Researcher: The target is the response regulatory domain-containing protein from Allomuricauda, and the binder is a 90-residue minibinder.
Target sequence: MEPKRVLILEDEPLTCLALKMAFDEIDQNDNGLGFNVEICHTYIDALNTIEAGNKVNLAILDFRLTSESESTGLDFARHLKVAVRHAKIIFLTSIGDKYLHYTIFREINPEGFIIKSELGFPEIVESICKVMAGDTYYSRSVQDFLRKEMAVPKEIEDIDRRLLFLLSRGAGTRELSEELKMSTSGIEWRKRRLARLFGLDGGQTHPLIETARNKGLL
Starting binder: MKEELRKFYKVIKKLLKIMKDGDEDDEASKKYAKLFKELIKIFFKKYKKAKNEKEKLKVIKRYRKRFDDVWDAFKKEEEEEEEEAEEEKK

A model of the two together, with the target as the first chain:
């Protein structure tokens, strides 16, 4: 069998080391699977690999690179879904922002999603094996996010999630209007609607944010 | 065999110091110590399963290289953190 091609987008040295060892461990245990692993530390390096026409069976992506402020693992995953449709994707990251988790599942629906602090080396090896076998692998907080997501009322729309996210960052009504391309009266209507869905008496920003956090929306 | 065991023991001593001091140190020390602990457990399991001296030596050589890599990566990260701290003082 031809070796499976792996692309890793990660710039944290410990993570890169652990991943290299994980693939070596799998190769040693299974004799029949070979991996050709390429580690890229920047978004541009990962793009150049894909544009060179290299086949990718598995991509392991950090959501955000410390050296790159403009591009993220999400941007690369979007490109990968178009350019290398069959690649399996594992997000392996330190970032726990729930709105970004929601976005990743909506747009990419990765086979793996792992918060680095939640897994040790044996679990990283297991995650790679399970994903390559056609299963999914989600670390504990990601599983909890997915469980809470199932309980989110369907009446909460994507724009409402963006509204809550921006509010949680301190955005005022004018900023919300500009970012969401929505009138101030439309924003107030949405805030009141969210309050009703949450069982609150009004559309005040702090109670909305607090409740959204408790429901796993933030 | 004797030379390879000496190299193996030497890197293990270095990494054990990280484990002992890392609990009171920084987050980097904790992370590298955790990886070392996990790898040493797997090493002992594989070493015990090895059927002969040749296979045991293969396990020792493989894990010595892994432990060298852990140590080297830790030292490199430590040096980069020291350089960043000195630049911030300027």
């Amino acid at each position: 069998m031809e070796p499976k091609r792996v692309l890793i987008l990660e710039d944290e040295p410990l993570t890169c080391l652990a991943l290299k060892m994980a693939f070596d461990e799998i190769d040693q245990n299974d004799n029949g699977l070979g991996f050709n692993v390429e580690i890229c530390h920047t978004y541009i390096d990962a793009l150049n690999t894909i544009e060179a026409g290299n086949k990718v069976n598995l991509a392991i992506l950090d959501f955000r690179l410390t050296s790159e402020s403009e591009s993220t693992g999400l941007d690369f995953a979007r490109h990968l879904k178009v350019a290398v449709r069959h690649a399996k994707i594992i997000f392996l990251t330190s970032i726990g922002d729930k709105y970004l988790h929601y976005t990743i599942f909506r747009e990419i629906n990765p086979e793996g999603f792992i918060i680095k602090s939640e897994l040790g080396f044996p679990e990283i090896v297991e995650s790679i094996c399970k994903v390559m076998a056609g299963d999914t692998y989600y670390s504990r907080s990601v599983q909890d996010f997915l469980r809470k997501e199932m309980a989110v009322p369907k009446e909460i729309e994507d724009i409402d999630r963006r509204l809550l996210f921006l509010l949680s960052r301190g955005a005022g009504t004018r900023e919300l209007s500009e970012e969401l391309k929505m009138s101030t009266s439309g924003i107030e209507w949405r805030k009141r609607r969210l309050a009703r869905l949450f069982g609150l008496d009004g559309g005040q920003t702090h109670p909305l944010i607090e409740t959204a956090r408790n429901k796993g929306l933030l | 065999m004797k030379e390879e065991l000496r190299k193996f023991y030497k890197v293990i001593k270095k990494l054990l110091k990280i484990m002992k001091d890392g609990d009171e140190d920084d987050e980097a020390s904790k992370k590298y110590a955790k990886l070392f602990k996990e790898l040493i457990k797997i090493f002992f399991k594989k070493y015990k399963k090895a059927k002969n001296e040749k296979e045991k030596l293969k396990v020792i050589k493989r894990y010595r290289k892994r432990f060298d890599d852990v140590w080297d990566a830790f030292k490199k990260e430590e040096e980069e953190e020291e350089e960043e701290a000195e630049e911030e003082k300027k």
The structures and the binding outcomes discussed here all come out of a model; none has been measured. The first mutation is R66Q, on the binder's third helix. Does predicted affinity change?

Modeller: Predicted affinity falls, by a large margin. In the reference, the binder's R66 packs on the target's M21 and forms salt bridges with the target's D24 and E25. With Q66 the model settles on no dependable pose, so there are no new contacts to read. A likely reason is that glutamine is neutral and shorter, so it can't replace those salt bridges. The reference keeps R66.

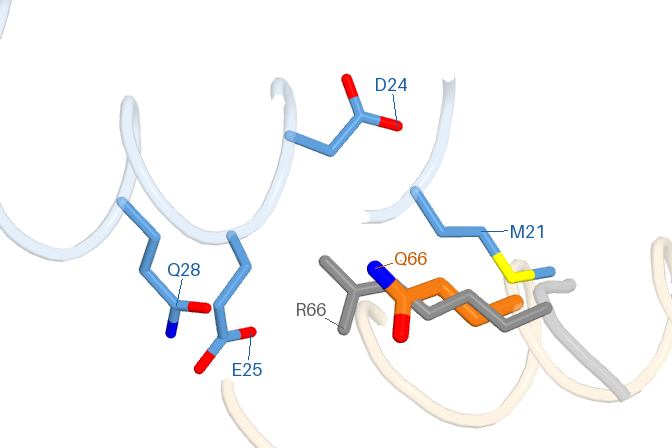
R66Q, with the old side chain in gray, the new one in orange and the target's M21, D24, E25 and Q28 in blue. These views use one predicted model apiece and draw its polar contacts as dashes; the description keeps to bonds found in a majority of the models.

Researcher: Next is K34R + E38V, both on the binder's second helix. What happens to the bound state?

Modeller: It is strongly destabilised, according to the model. The binder's K34 only grazes the target's S117, L119 and G120. E38 does more: it packs on the target's G120, F121 and P122, and its side chain hydrogen-bonds to the backbone of F121. The new pose is again too uncertain to interpret. Valine can't make that hydrogen bond, which may explain the drop, but the two mutations were not separated. Neither is kept.

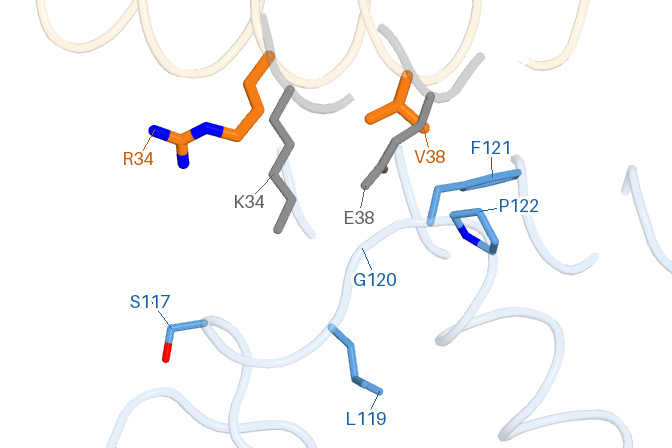
K34R + E38V, shown with the target's S117, L119, G120, F121 and P122.

Researcher: Back to position 66, this time with R66Y. Does it strengthen, weaken or preserve binding?

Modeller: It strengthens binding, by the model's estimate. The salt bridges to the target's D24 and E25 go, but Y66 packs on both of those residues as well as on M21, and it hydrogen-bonds to E25. Tyrosine probably suits this spot because it pairs a broad aromatic ring with a polar hydroxyl, so it can serve a greasy neighbour and an acidic one together. R66Y is carried forward into the reference.

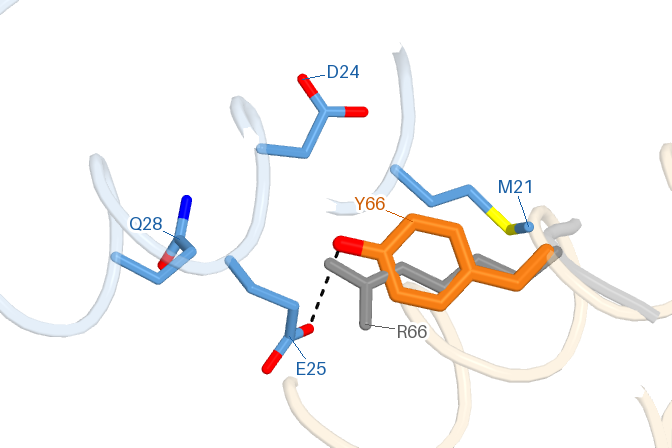
R66Y, shown with the target's M21, D24, E25 and Q28.

Researcher: On that new reference, take E38D + Y63F. How does predicted affinity respond?

Modeller: Predicted affinity falls. D38 keeps the hydrogen bond to the backbone of the target's F121 but loses its packing there, and it sits near the like-charged E123 of the target. On the third helix, Y63 had hydrogen-bonded to the target's E25; F63 packs on M21 instead. The pose also shifts, and Y66 no longer packs on D24. Phenylalanine has no hydroxyl to bond with E25, which could contribute, though the pair can't be untangled. The reference stands.

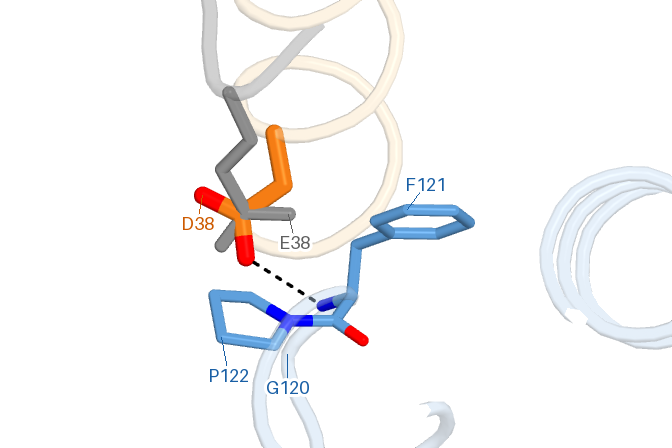
E38D, from the design E38D + Y63F, shown with the target's G120, F121 and P122.

Researcher: What if position 66 gets a positive charge again, through Y66K?

Modeller: The bound state is expected to be heavily destabilised. K66 still packs on the target's M21 and gains a salt bridge with D24, but the packing and hydrogen bond to E25 disappear. So a charge match alone doesn't seem to make up for the lost aromatic surface. Y66 stays.

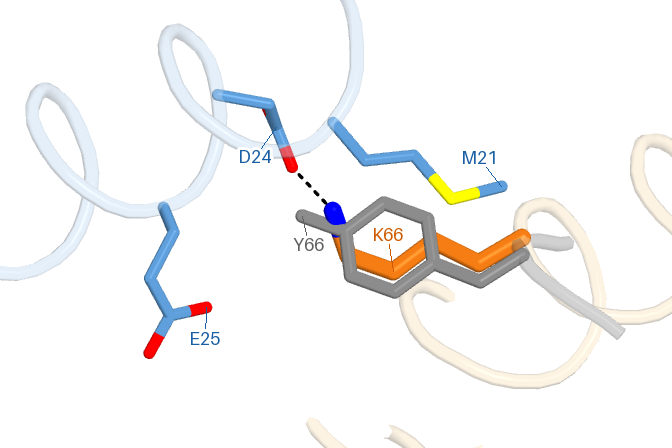
Y66K, shown with the target's M21, D24 and E25.

Researcher: Now V59I + V70L, both on the third helix. Stronger, weaker or unchanged?

Modeller: Stronger, by the model's estimate. Residue 59 has no steady contact with the target before or after. At 70, valine only grazes the target's L17 and M21, whereas leucine packs properly on L17, and the neighbouring D69 of the binder comes to pack there too. The larger greasy side chain plausibly covers L17 better, but V59I came along with it, so the credit stays shared. Both mutations join the reference.

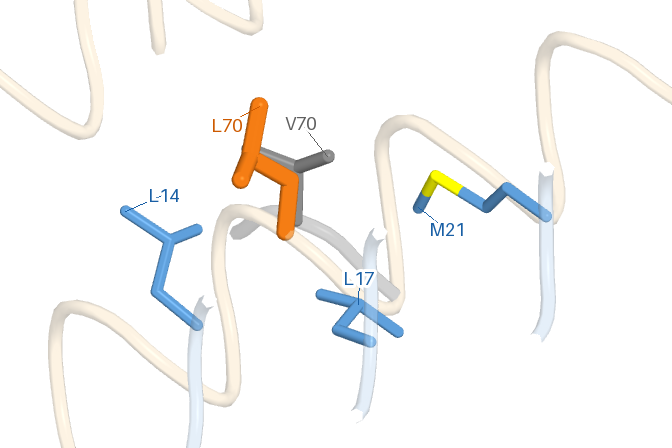
V70L, from the design V59I + V70L, shown with the target's L14, L17 and M21.

Researcher: With those in place, consider K31E + I42Y on the second helix.

Modeller: Predicted affinity falls a long way. K31 had a salt bridge with the target's E12; E31 packs on S117 instead. Y42 keeps the packing on the target's F121 that I42 had, and adds contacts with M21 and E25, including a hydrogen bond to E25. Even so, the pose shifts, and the binder's E38 loses its packing on F121. Reversing the charge opposite E12 is a reasonable suspect, but I42Y isn't cleared. Neither is adopted.

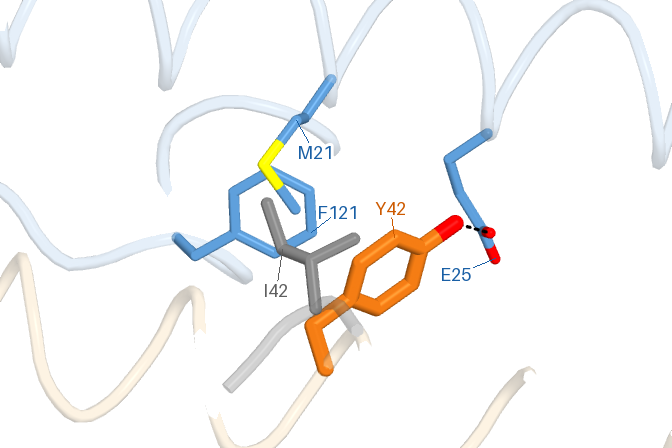
I42Y, from the design K31E + I42Y, with the old binder laid onto the new pose and the target's M21, E25 and F121 shown.

Researcher: And L35V + K46R, also on the second helix?

Modeller: The model has the bound state strongly destabilised. L35 packs on the target's L14, A18 and F121; V35 reaches only L14. R46 keeps the salt bridge with the target's E25 that K46 made. The pose moves, costing the binder's K31 its salt bridge with E12 and E38 its hydrogen bond to the backbone of F121. Valine's smaller side chain may leave the greasy patch underfilled, though K46R can't be ruled out. The reference is unchanged.

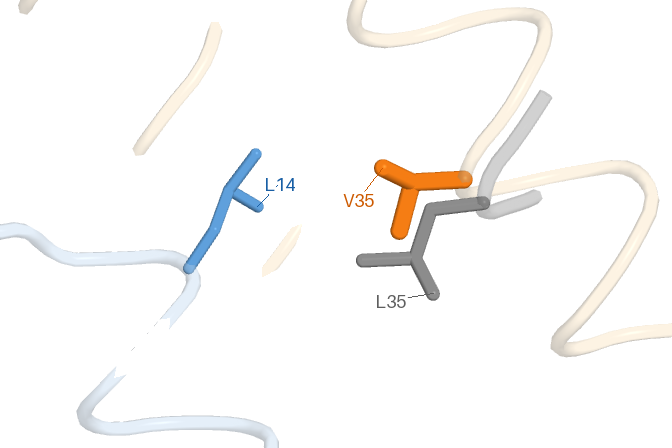
L35V, from the design L35V + K46R, with the old binder laid onto the new pose and the target's L14 shown.

Researcher: Try E78L, further along the third helix. Does it strengthen, weaken or preserve binding?

Modeller: It preserves binding, by the model's estimate. Neither E78 nor L78 has a steady contact with the target, which fits the lack of change. With no gain, E78 remains in the reference.

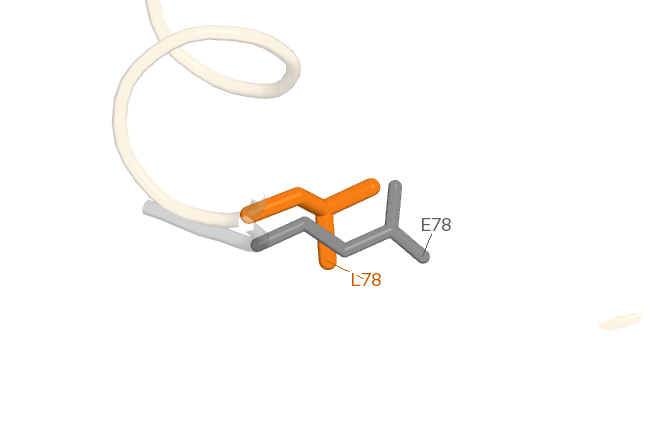
E78L, with no target residue close enough to be drawn.

Researcher: What about L39F, in the middle of the second helix?

Modeller: Predicted affinity falls sharply. Oddly, F39 packs on the same target residues as L39, M21 and F121. The losses are elsewhere: the binder's R62 gives up its salt bridge with the target's E25 and its hydrogen bond to Q28, and Y66 loses its hydrogen bond to E25. Perhaps the bulkier ring disturbs how the third helix sits. L39 stays.

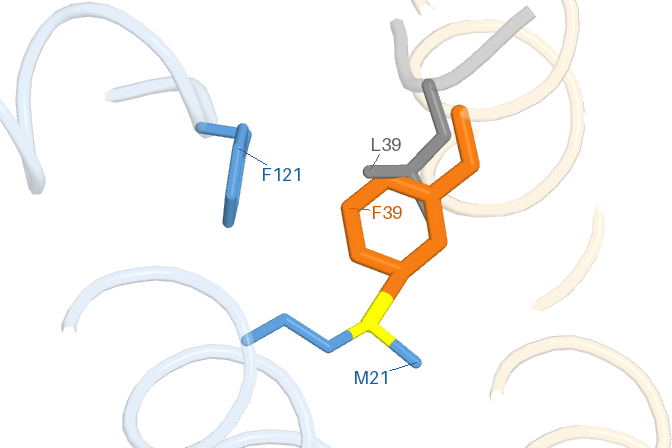
L39F, shown with the target's M21 and F121.

Researcher: Next, Y32W on the second helix + R62K on the third.

Modeller: The bound state is destabilised, the model predicts. W32 packs on the target's L14 just as Y32 did. K62 keeps the salt bridge with the target's E25 and the packing on Q28, but not the hydrogen bond to Q28. The binder's D69 also stops packing on L17. The lost hydrogen bond is one possible cause, but the mutations weren't tested apart. Both are dropped.

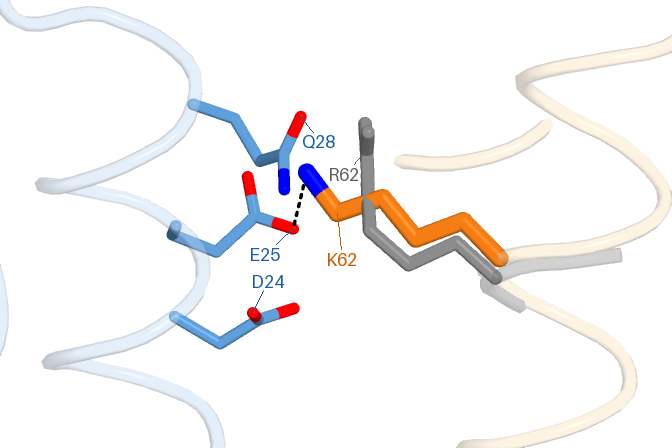
R62K, from the design Y32W + R62K, shown with the target's D24, E25 and Q28.

Researcher: Does K34F + A73Q do anything for binding?

Modeller: Binding is preserved, by the model's estimate. F34 packs on the target's G120, where K34 only grazed it, and Q73 packs on P13, where A73 grazed L17. Against that, the binder's E38 now lies near the like-charged E123 of the target, which may offset the added packing. The reference keeps K34 and A73.

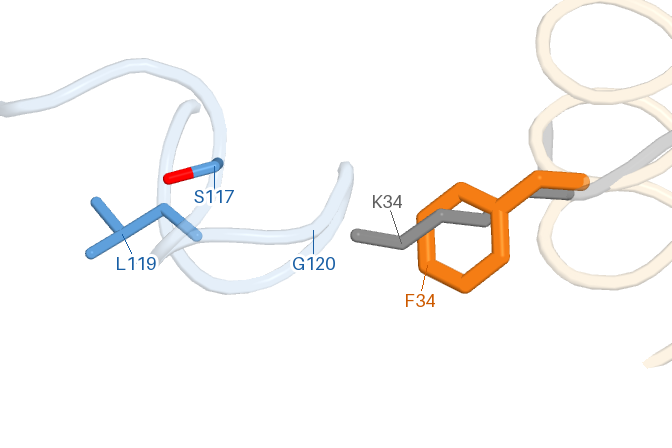
K34F, from the design K34F + A73Q, shown with the target's S117, L119 and G120.

Researcher: Position 35 again, now with the larger L35F?

Modeller: Predicted affinity holds steady. F35 keeps the contacts with the target's L14, A18 and F121 and adds M21, while the binder's I42 gains packing on P122. In exchange, E38 loses its packing on F121. A large greasy side chain of either shape seems to suit this patch. L35 stays in the reference.

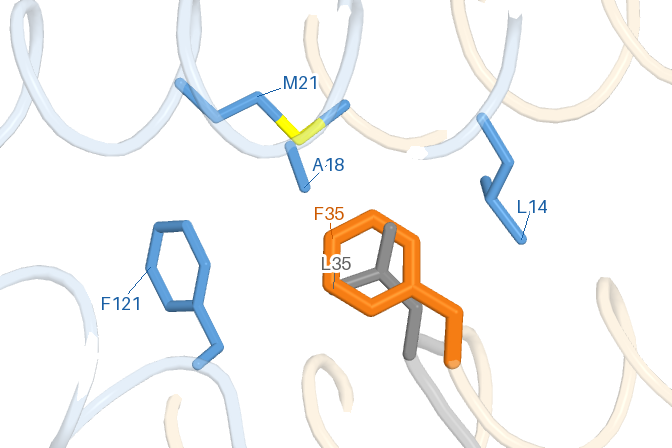
L35F, shown with the target's L14, A18, M21 and F121.

Researcher: And A33Y, on the same helix?

Modeller: The bound state is essentially unaltered in the model. Neither A33 nor Y33 makes a steady contact with the target, so even a big change in size goes unnoticed at the interface. The reference keeps A33.

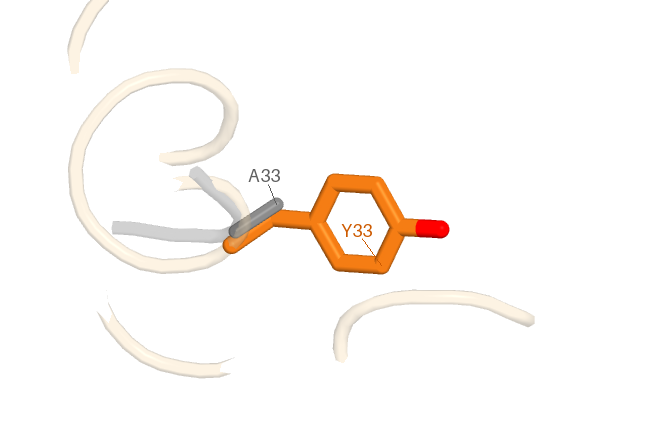
A33Y, with no target residue close enough to be drawn.

Researcher: Then L39V + I42F. Stronger or weaker?

Modeller: Much weaker, by the model's estimate. V39 still packs on the target's M21 but loses F121. F42 keeps F121 and adds E25. The pose shifts, and the binder's K31 loses its salt bridge with E12 while E38 loses its packing on G120 and F121. Valine is probably too small to span both M21 and F121, though I42F may share the blame. Neither is kept.

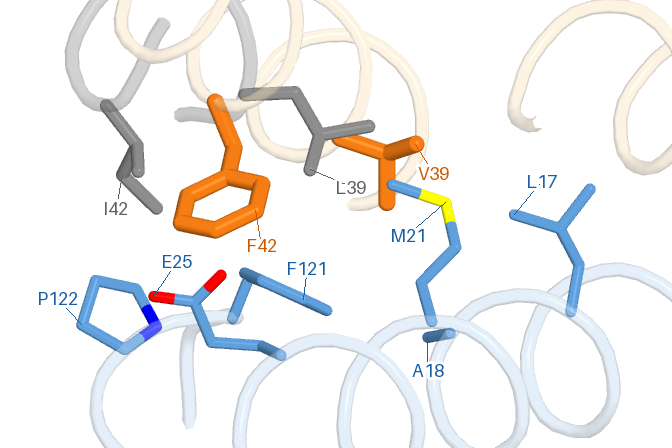
L39V + I42F, shown with the target's L17, A18, M21, E25, F121 and P122.

Researcher: What does Y66W + D69M do, on the third helix?

Modeller: Predicted affinity falls. W66 packs on the target's M21, D24 and E25 as Y66 did, but its hydrogen bond goes to D24 rather than E25. M69 packs on L17, as D69 did. With the contacts so alike, they explain little; the switched hydrogen bond is the only visible difference. The reference stands.

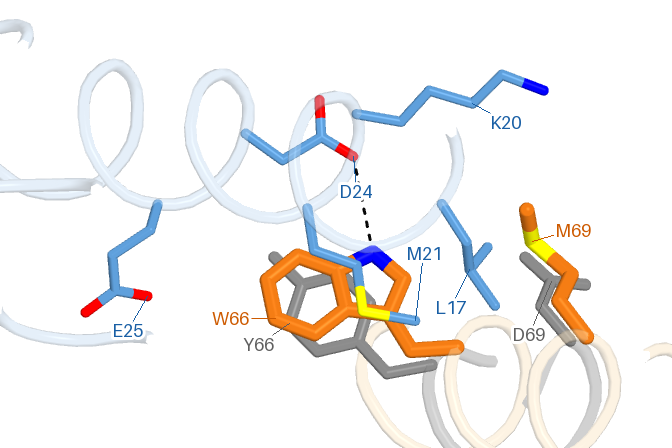
Y66W + D69M, shown with the target's L17, K20, M21, D24 and E25.

Researcher: So which design comes out on top?

Modeller: The starting binder with V59I + R66Y + V70L, which is predicted to bind far better than the start.
Final binder: MKEELRKFYKVIKKLLKIMKDGDEDDEASKKYAKLFKELIKIFFKKYKKAKNEKEKLKIIKRYRKYFDDLWDAFKKEEEEEEEEAEEEKK

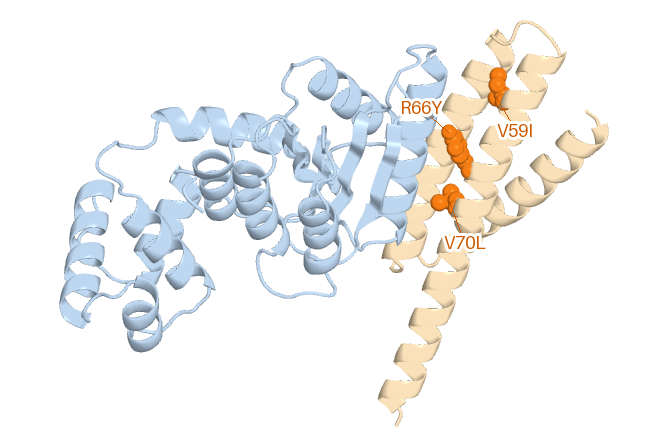
The whole final complex, with the target in pale blue, the binder in pale orange and the side chains that differ from the start as orange spheres.

Researcher: What does this target want from a binder?

Modeller: The predictions favor two helices that combine greasy packing with well-placed polar groups. On the second helix, L39 covers the target's M21 and F121, and both replacements fare badly, phenylalanine on its own and valine in a pair. Position 35 wants a large greasy side chain: leucine and phenylalanine do equally well, while valine appears only in a failed pair. I42 packs on F121, and its aromatic replacements also appear only in failed pairs.

Around that core, E38 holds the backbone of F121, K31 pairs with E12, and K46 pairs with E25. On the third helix, R62 and Y63 engage E25, with R62 also reaching Q28. Keeping these is the cautious choice, since their replacements were tested only in combinations.

Position 66 gives the clearest lesson: tyrosine, aromatic and able to hydrogen-bond, is favored over arginine and lysine despite the acidic neighbours. Leucine at 70 looks useful against L17, with credit shared with V59I. What to avoid is shrinking the greasy contacts, putting a negative charge opposite E12, or trusting charge alone near D24 and E25. Positions 33 and 78, which don't touch the target, look free to vary.